# Varying a minibinder against a DUF86 domain-containing protein

Our target is a DUF86 domain-containing protein from Lactobacillaceae. Its site is mostly helical, with a nonpolar patch beside an acidic stretch.

Here is the target: MSHKETMTNRDVLELMLKYADEVEGTIKRFGDDYQLFVNDFVYYNALSMPIYQFAEQSLNLSENVKKLFGEINWHPIRGMRNLFAHAYGSMSPIDIWETAHEDLPELKTQLRQILADQSPILNETADGRKND

And here is our 81-residue starting minibinder: SEEEERELLRQIGKYYRAVLRVLWDIPDNSEFQRELDKIAAEQRYPGRYEELLEEAERLYRRVVRYTDEADERSGRGGRRR

This is the structural model for those sequences.
């Protein structure tokens, strides 16, 4: 969490990248093998939590940031947060695994491109939840 | 080829997961869920992967459009959570 009472959109994006890095680190630590993942509740939870936190933080992004960077499909990211918040126990392990392996690396690349953009809107307060 | 089929399946999976995630935000989503379940079931038929990818993409666009329209209705008198 940021050390401030409020976070900028840049702060949120950087935190999202941190969680994406944690997903990769978890796979590296436990082993890139689906059977290890599905058979070890510690691995299962350790992989799932940063995915959930990645999605949770995206809710804080201002609407104008999401519109400016509309090439990212923000709807599925919001939906991902809701699945983890409300249906975690019924989620299919393969969907979590493929999210970590197929979806997050692509999003990580896209987020890095946004951060490189130098847009002044990123320095504004991340107010996405107040406007939802 | 085998490589082409794997890439098509990967793309279908992306749309499948994207739809699944968006459906959570849609009340009374049973019709969309049945369409999504059909896409999941039909992945066992390799000769149809190109058609199935098009169907998955169309379903995704419909689900997103539905969510955008629902957000507009909620903005008039409600909230989304």
């Amino acid at each position: 969490m940021s050390h401030k009472e409020t976070m900028t959109n840049r702060d949120v994006l950087e935190l999202m990248l941190k969680y994406a890095d944690e997903v990769e680190g978890t796979i590296k630590r436990f082993g890139d093998d689906y059977q290890l993942f599905v058979n070890d509740f510690v691995y299962y939870n350790a992989l799932s939590m940063p995915i959930y936190q990645f999605a949770e933080q995206s809710l804080n992004l201002s609407e104008n940031v999401k519109k400016l960077f509309g090439e990212i499909n923000w709807h599925p990211i919001r939906g991902m947060r809701n699945l983890f918040a409300h249906a975690y126990g019924s989620m299919s392990p393969i969907d979590i695994w493929e999210t970590a392996h197929e979806d997050l690396p692509e999003l990580k690349t896209q987020l890095r491109q946004i951060l490189a953009d130098q847009s002044p809107i990123l320095n504004e307060t991340a107010d996405g939840r107040k406007n939802d | 080829s085998e490589e082409e089929e794997r890439e098509l399946l990967r793309q279908i999976g992306k749309y499948y997961r994207a739809v699944l995630r968006v459906l959570w935000d849609i009340p009374d989503n049973s019709e969309f869920q049945r369409e999504l379940d059909k896409i999941a079931a039909e992945q066992r038929y390799p000769g149809r992967y190109e058609e199935l990818l098009e169907e998955a993409e169309r379903l995704y666009r419909r689900v997103v459009r539905y969510t955008d329209e629902a957000d507009e209705r909620s903005g008039r008198g409600g909230r989304r959570r």

The binder meets the site with helices 1 and 3. Each candidate is made from the parent sequence, the best design so far. Every structure and every verdict on binding is computed rather than measured.

## L to H at position 20

Predicted affinity with L to H at position 20 is unaltered. On helix 1, leucine only grazes target L83 and D95, and histidine grazes D95, so little seems at stake. We keep leucine.

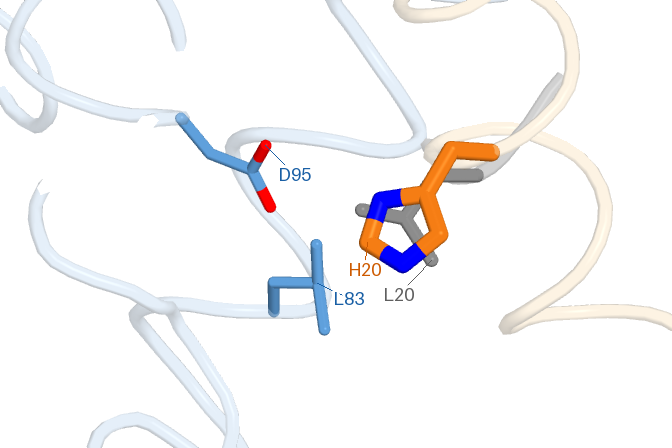
L to H at position 20, with the old side chain gray, the new orange, and target L83 and D95 blue. Here and below, any dashes link polar atoms that lie close in one sampled model; a bond that most other predictions lack is treated as absent in the text.

## R to F at position 21

For predicted binding, R to F at position 21 is highly beneficial. Both residues lie against target P76, G79, M80 and L83. Phenylalanine gives up arginine's hydrogen bond to target T99 and salt bridge to D103, but its ring probably suits this nonpolar patch better. Binder L20 also settles against target D95. We carry F21 forward.

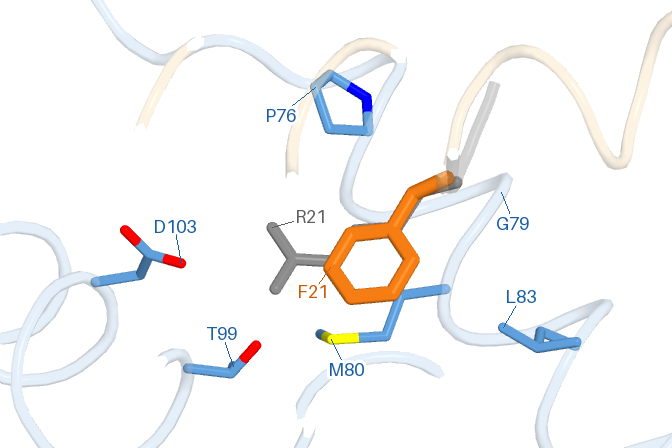
R to F at position 21, among target P76, G79, M80 and L83.

## D to Y at position 25

Modelling places D to Y at position 25 below the parent sequence. Aspartate pairs with target R78 and hydrogen-bonds to N82. Tyrosine instead rests on target R78 and G79 and bonds to the H75 backbone, while binder T67 loses touch with H75. Apparently that is a poor trade, so D25 stays.

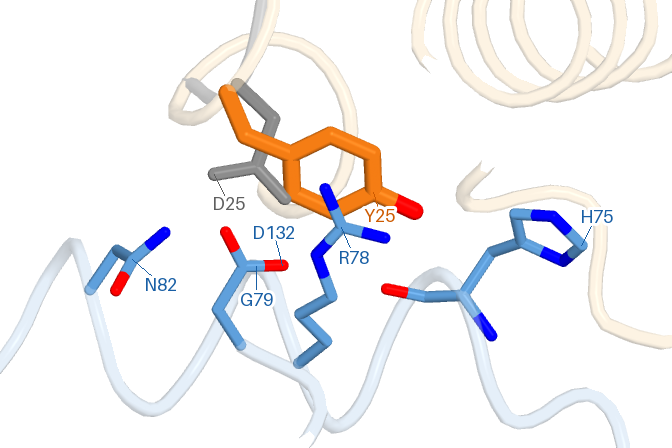
D to Y at position 25, near target H75, R78, G79 and N82.

## R to A at position 17, A to I at position 18

With R to A at 17 and A to I at 18, the expected grip is far worse. In the parent sequence, R17 bridges to target E98 and D103, and A18 touches target P76. The candidate cannot be placed reliably, so lost charge and crowding both remain possible causes.

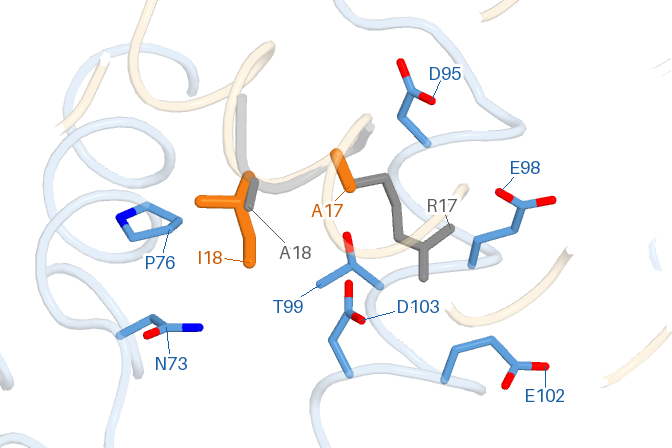
The changes at 17 and 18, overlaid on the parent pose near target P76, E98 and D103.

## R to Y at position 17

Predicted affinity with R to Y at position 17 is severely compromised. No dependable pose emerges, but tyrosine cannot form arginine's salt bridges, which suggests the target's acidic stretch needs that partner.

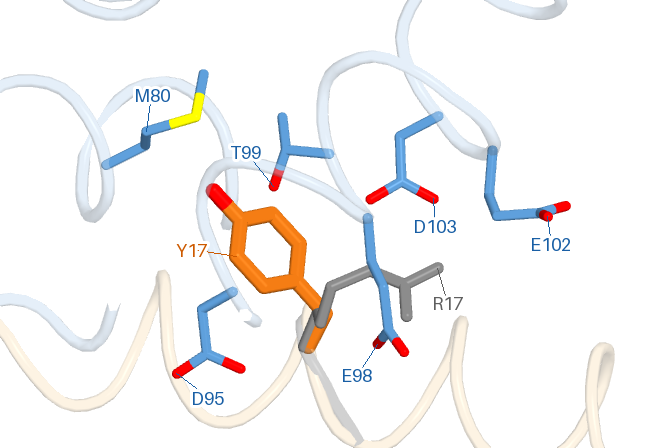
R to Y at position 17, overlaid on the parent pose near target E98 and D103.

## R to K at position 17, R to E at position 80

For modelled binding, R to K at 17 with R to E at 80 is very harmful. Lysine keeps the bridge to target D103 and reaches D95 and T99, but loses E98. Binder R10 and L20 also lose packing. Loop position 80 makes no lasting contact either way, so I suspect lysine cannot match the span of arginine's forked tip.

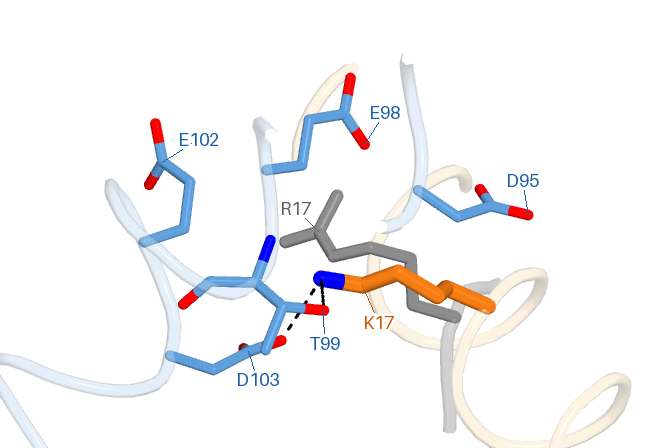
R to K at position 17, near target D95, E98, T99 and D103.

## R to W at position 76

Computation places R to W at position 76 level with the parent sequence. Neither side chain in this binder loop engages the target steadily, and we keep arginine.

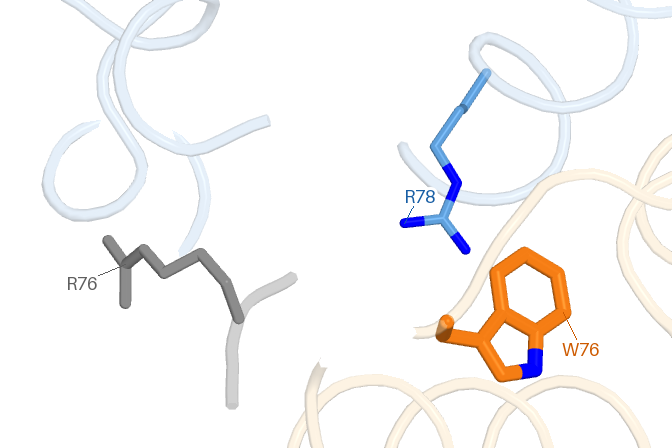
R to W at position 76 near target R78, with the parent overlaid on the new pose.

## W to E at position 24, G to P at position 78

With W to E at 24 and G to P at 78, the predicted grip is much weaker. Binder W24 covers target N82, L83, H86 and A87 and bonds to the N82 backbone, while loop residue G78 has no steady partner. Losing that cover may explain the drop, but the new pose is uncertain and proline could contribute.

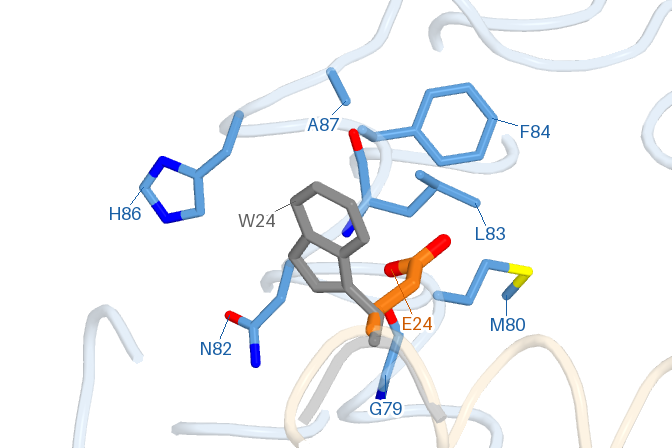
W to E at position 24, overlaid on the parent pose near target N82, L83, H86 and A87.

## D to V at position 25, R to H at position 81

Computed affinity with D to V at 25 and R to H at 81 is badly compromised. We have no trustworthy pose. Still, binder R81 has no stable contact to lose, whereas valine cannot replace aspartate's bonds to target R78 and N82, making position 25 the likelier cause.

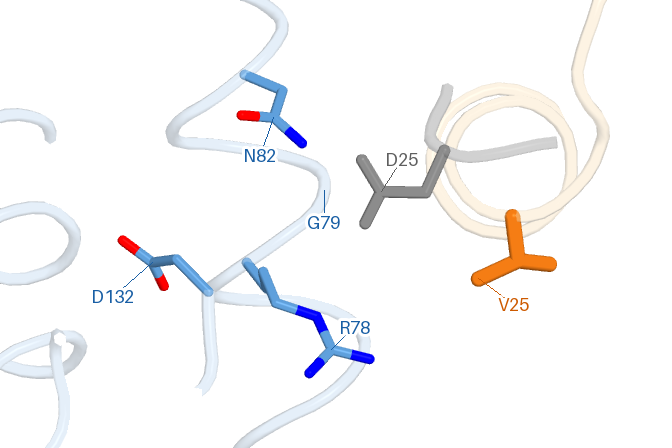
D to V at position 25, near target R78 and N82.

## F to M at position 21

For predicted binding, F to M at position 21 is strongly detrimental. Both touch target P76, G79, M80 and L83, so the contacts don't explain it. Perhaps a flat, rigid ring fits better than a flexible chain. F21 stays.

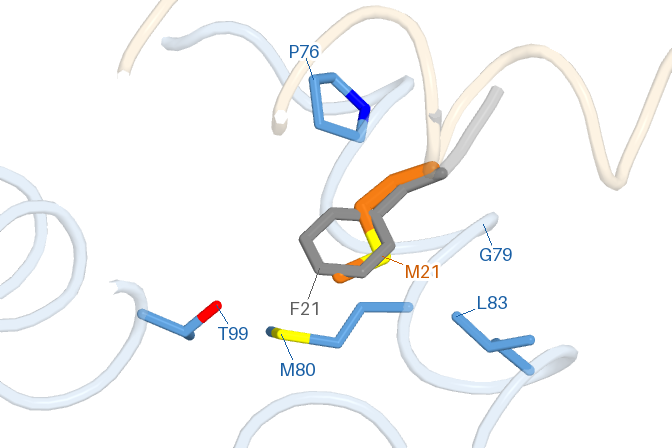
F to M at position 21, among target P76, G79, M80 and L83.

## R to Q at position 81

Modelling ranks R to Q at position 81 alongside the parent sequence, which we retain. The binder's terminal residue holds no steady contact in either form.

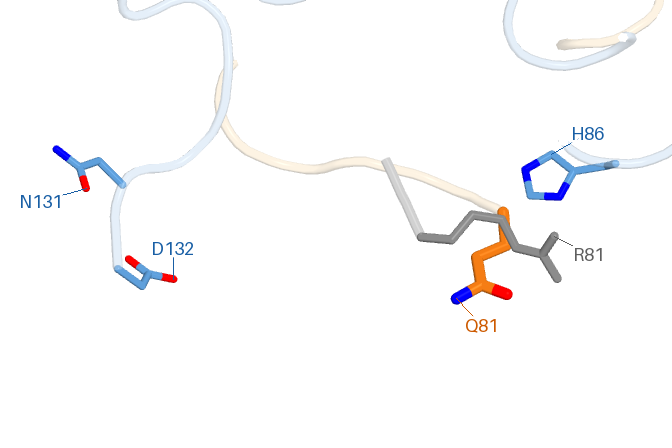
R to Q at position 81, with target H86, N131 and D132.

## D to Y at position 68

With D to Y at position 68, the binder is expected to grip less well. This helix 3 aspartate hydrogen-bonds to target H75. Tyrosine finds no lasting partner, and binder T67 also slips off H75, so the short polar group seems preferable.

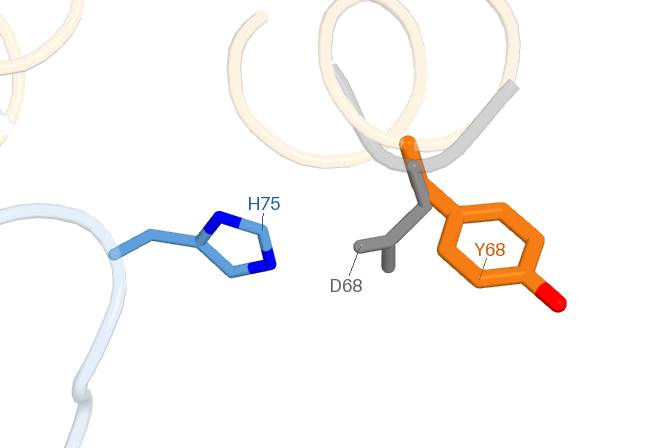
D to Y at position 68, beside target H75.

## V to M at position 22, W to M at position 24

Predicted affinity with V to M at 22 and W to M at 24 is improved. M22 keeps valine's contacts with target H75 and P76. M24 retains target N82 and L83 and adds G79, giving up H86, A87 and the backbone bond.

On helix 3, Y60 trades packing against target N73 and P76 for a hydrogen bond to N73, and V64 eases away from target H75. Flexible methionines may mould better to this surface, though we cannot credit either alone. Both go forward.

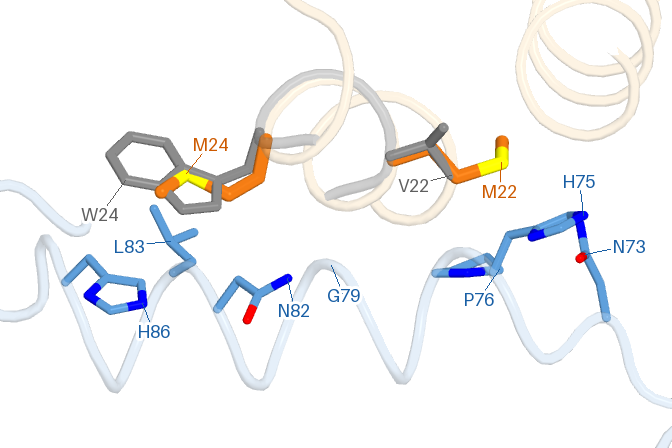
V to M at 22 and W to M at 24, near target H75, P76, N82 and L83.

## R to W at position 76, alongside the methionines

For computed binding, R to W at position 76 is inconsequential. Binder R76 now lies near the like-charged target R78, but removing that possible repulsion brings no evident gain, and tryptophan finds no steady contact. Arginine stays.

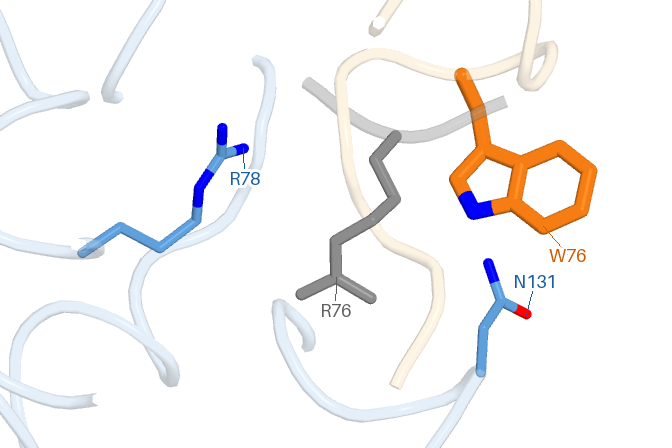
R to W at position 76, with target R78 and N131.

## R to Q at position 10

The prediction puts R to Q at position 10 level with the parent sequence. Glutamine still leans on target E102, as binder K14 now does, so arginine's salt bridge there seems dispensable. We keep R10.

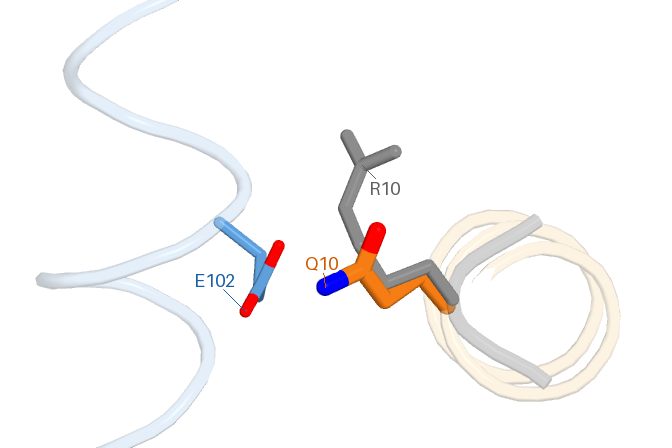
R to Q at position 10, beside target E102.

## R to E at position 10, A to L at position 18

With R to E at 10 and A to L at 18, the modelled grip is far poorer. Glutamate turns a salt bridge with target E102 into a meeting of like charges. Leucine still touches target P76, and binder D25 gains packing against target R78. Repulsion, extra bulk or both could be responsible.

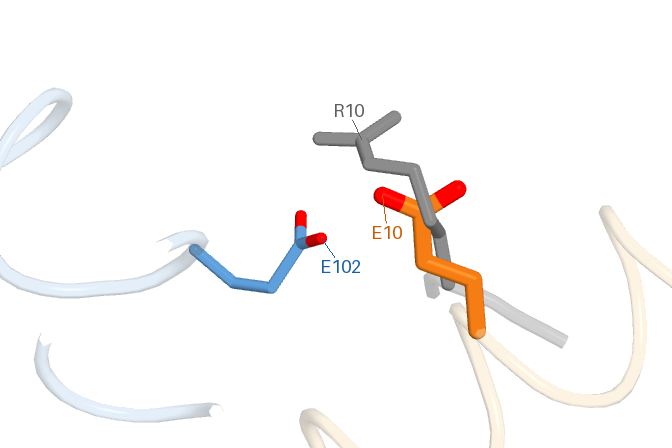
R to E at position 10, beside target E102.

## R to D at position 80

Expected affinity with R to D at position 80 is unchanged, and arginine stays. Neither residue holds onto the target. Tolerance of an acid here supports suspecting lysine 17 in the earlier pair.

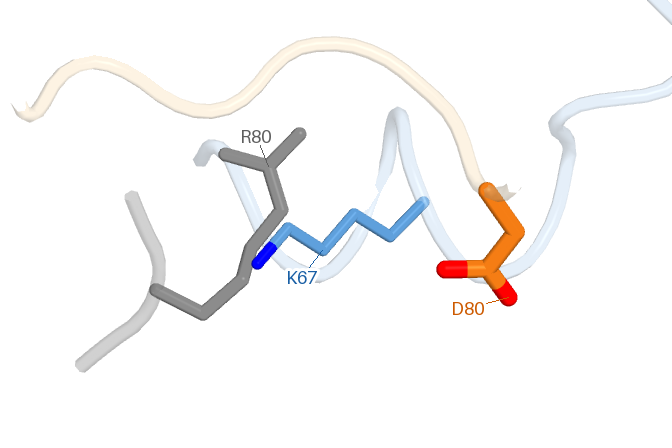
R to D at position 80 with target K67, the parent overlaid on the new pose.

## V to T at position 64

For predicted binding, V to T at position 64 is beneficial. On helix 3, valine merely brushes target N73 and H75. Threonine is similar in size, but hydrogen-bonds to N73 in a target loop, and binder Y60 regains packing there. That polar match plausibly explains the gain, and we keep T64.

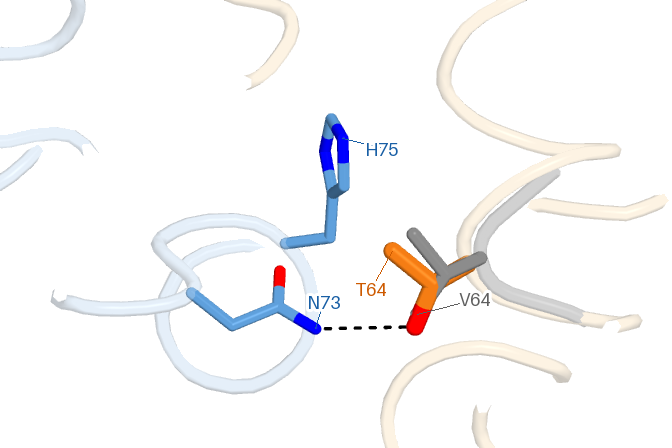
V to T at position 64, near target N73 and H75.

## What this target wants

The best design carries F21, M22, M24 and T64, and is predicted to bind far better than the start.

Here is its sequence: SEEEERELLRQIGKYYRAVLFMLMDIPDNSEFQRELDKIAAEQRYPGRYEELLEEAERLYRRVTRYTDEADERSGRGGRRR

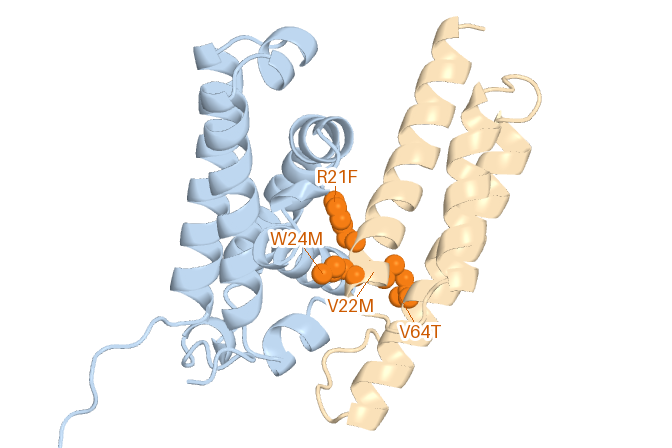
The final complex, with the target pale blue, the binder pale orange and changed side chains as orange spheres.

The predictions favor phenylalanine at binder position 21 on the target's nonpolar patch, with the methionine pair at 22 and 24. Around them, they favor specific polar partners: R17 for target E98 and D103, D25 for target R78 and N82, T64 for target N73, and D68 for target H75. Binder loop positions 76, 80 and 81 appear tolerant.

They argue against arginine or methionine at 21, and against replacing R17, D25 or D68. Less certainly, because those changes came in pairs, they also discourage acids at 10 or 24 and bulk at 18.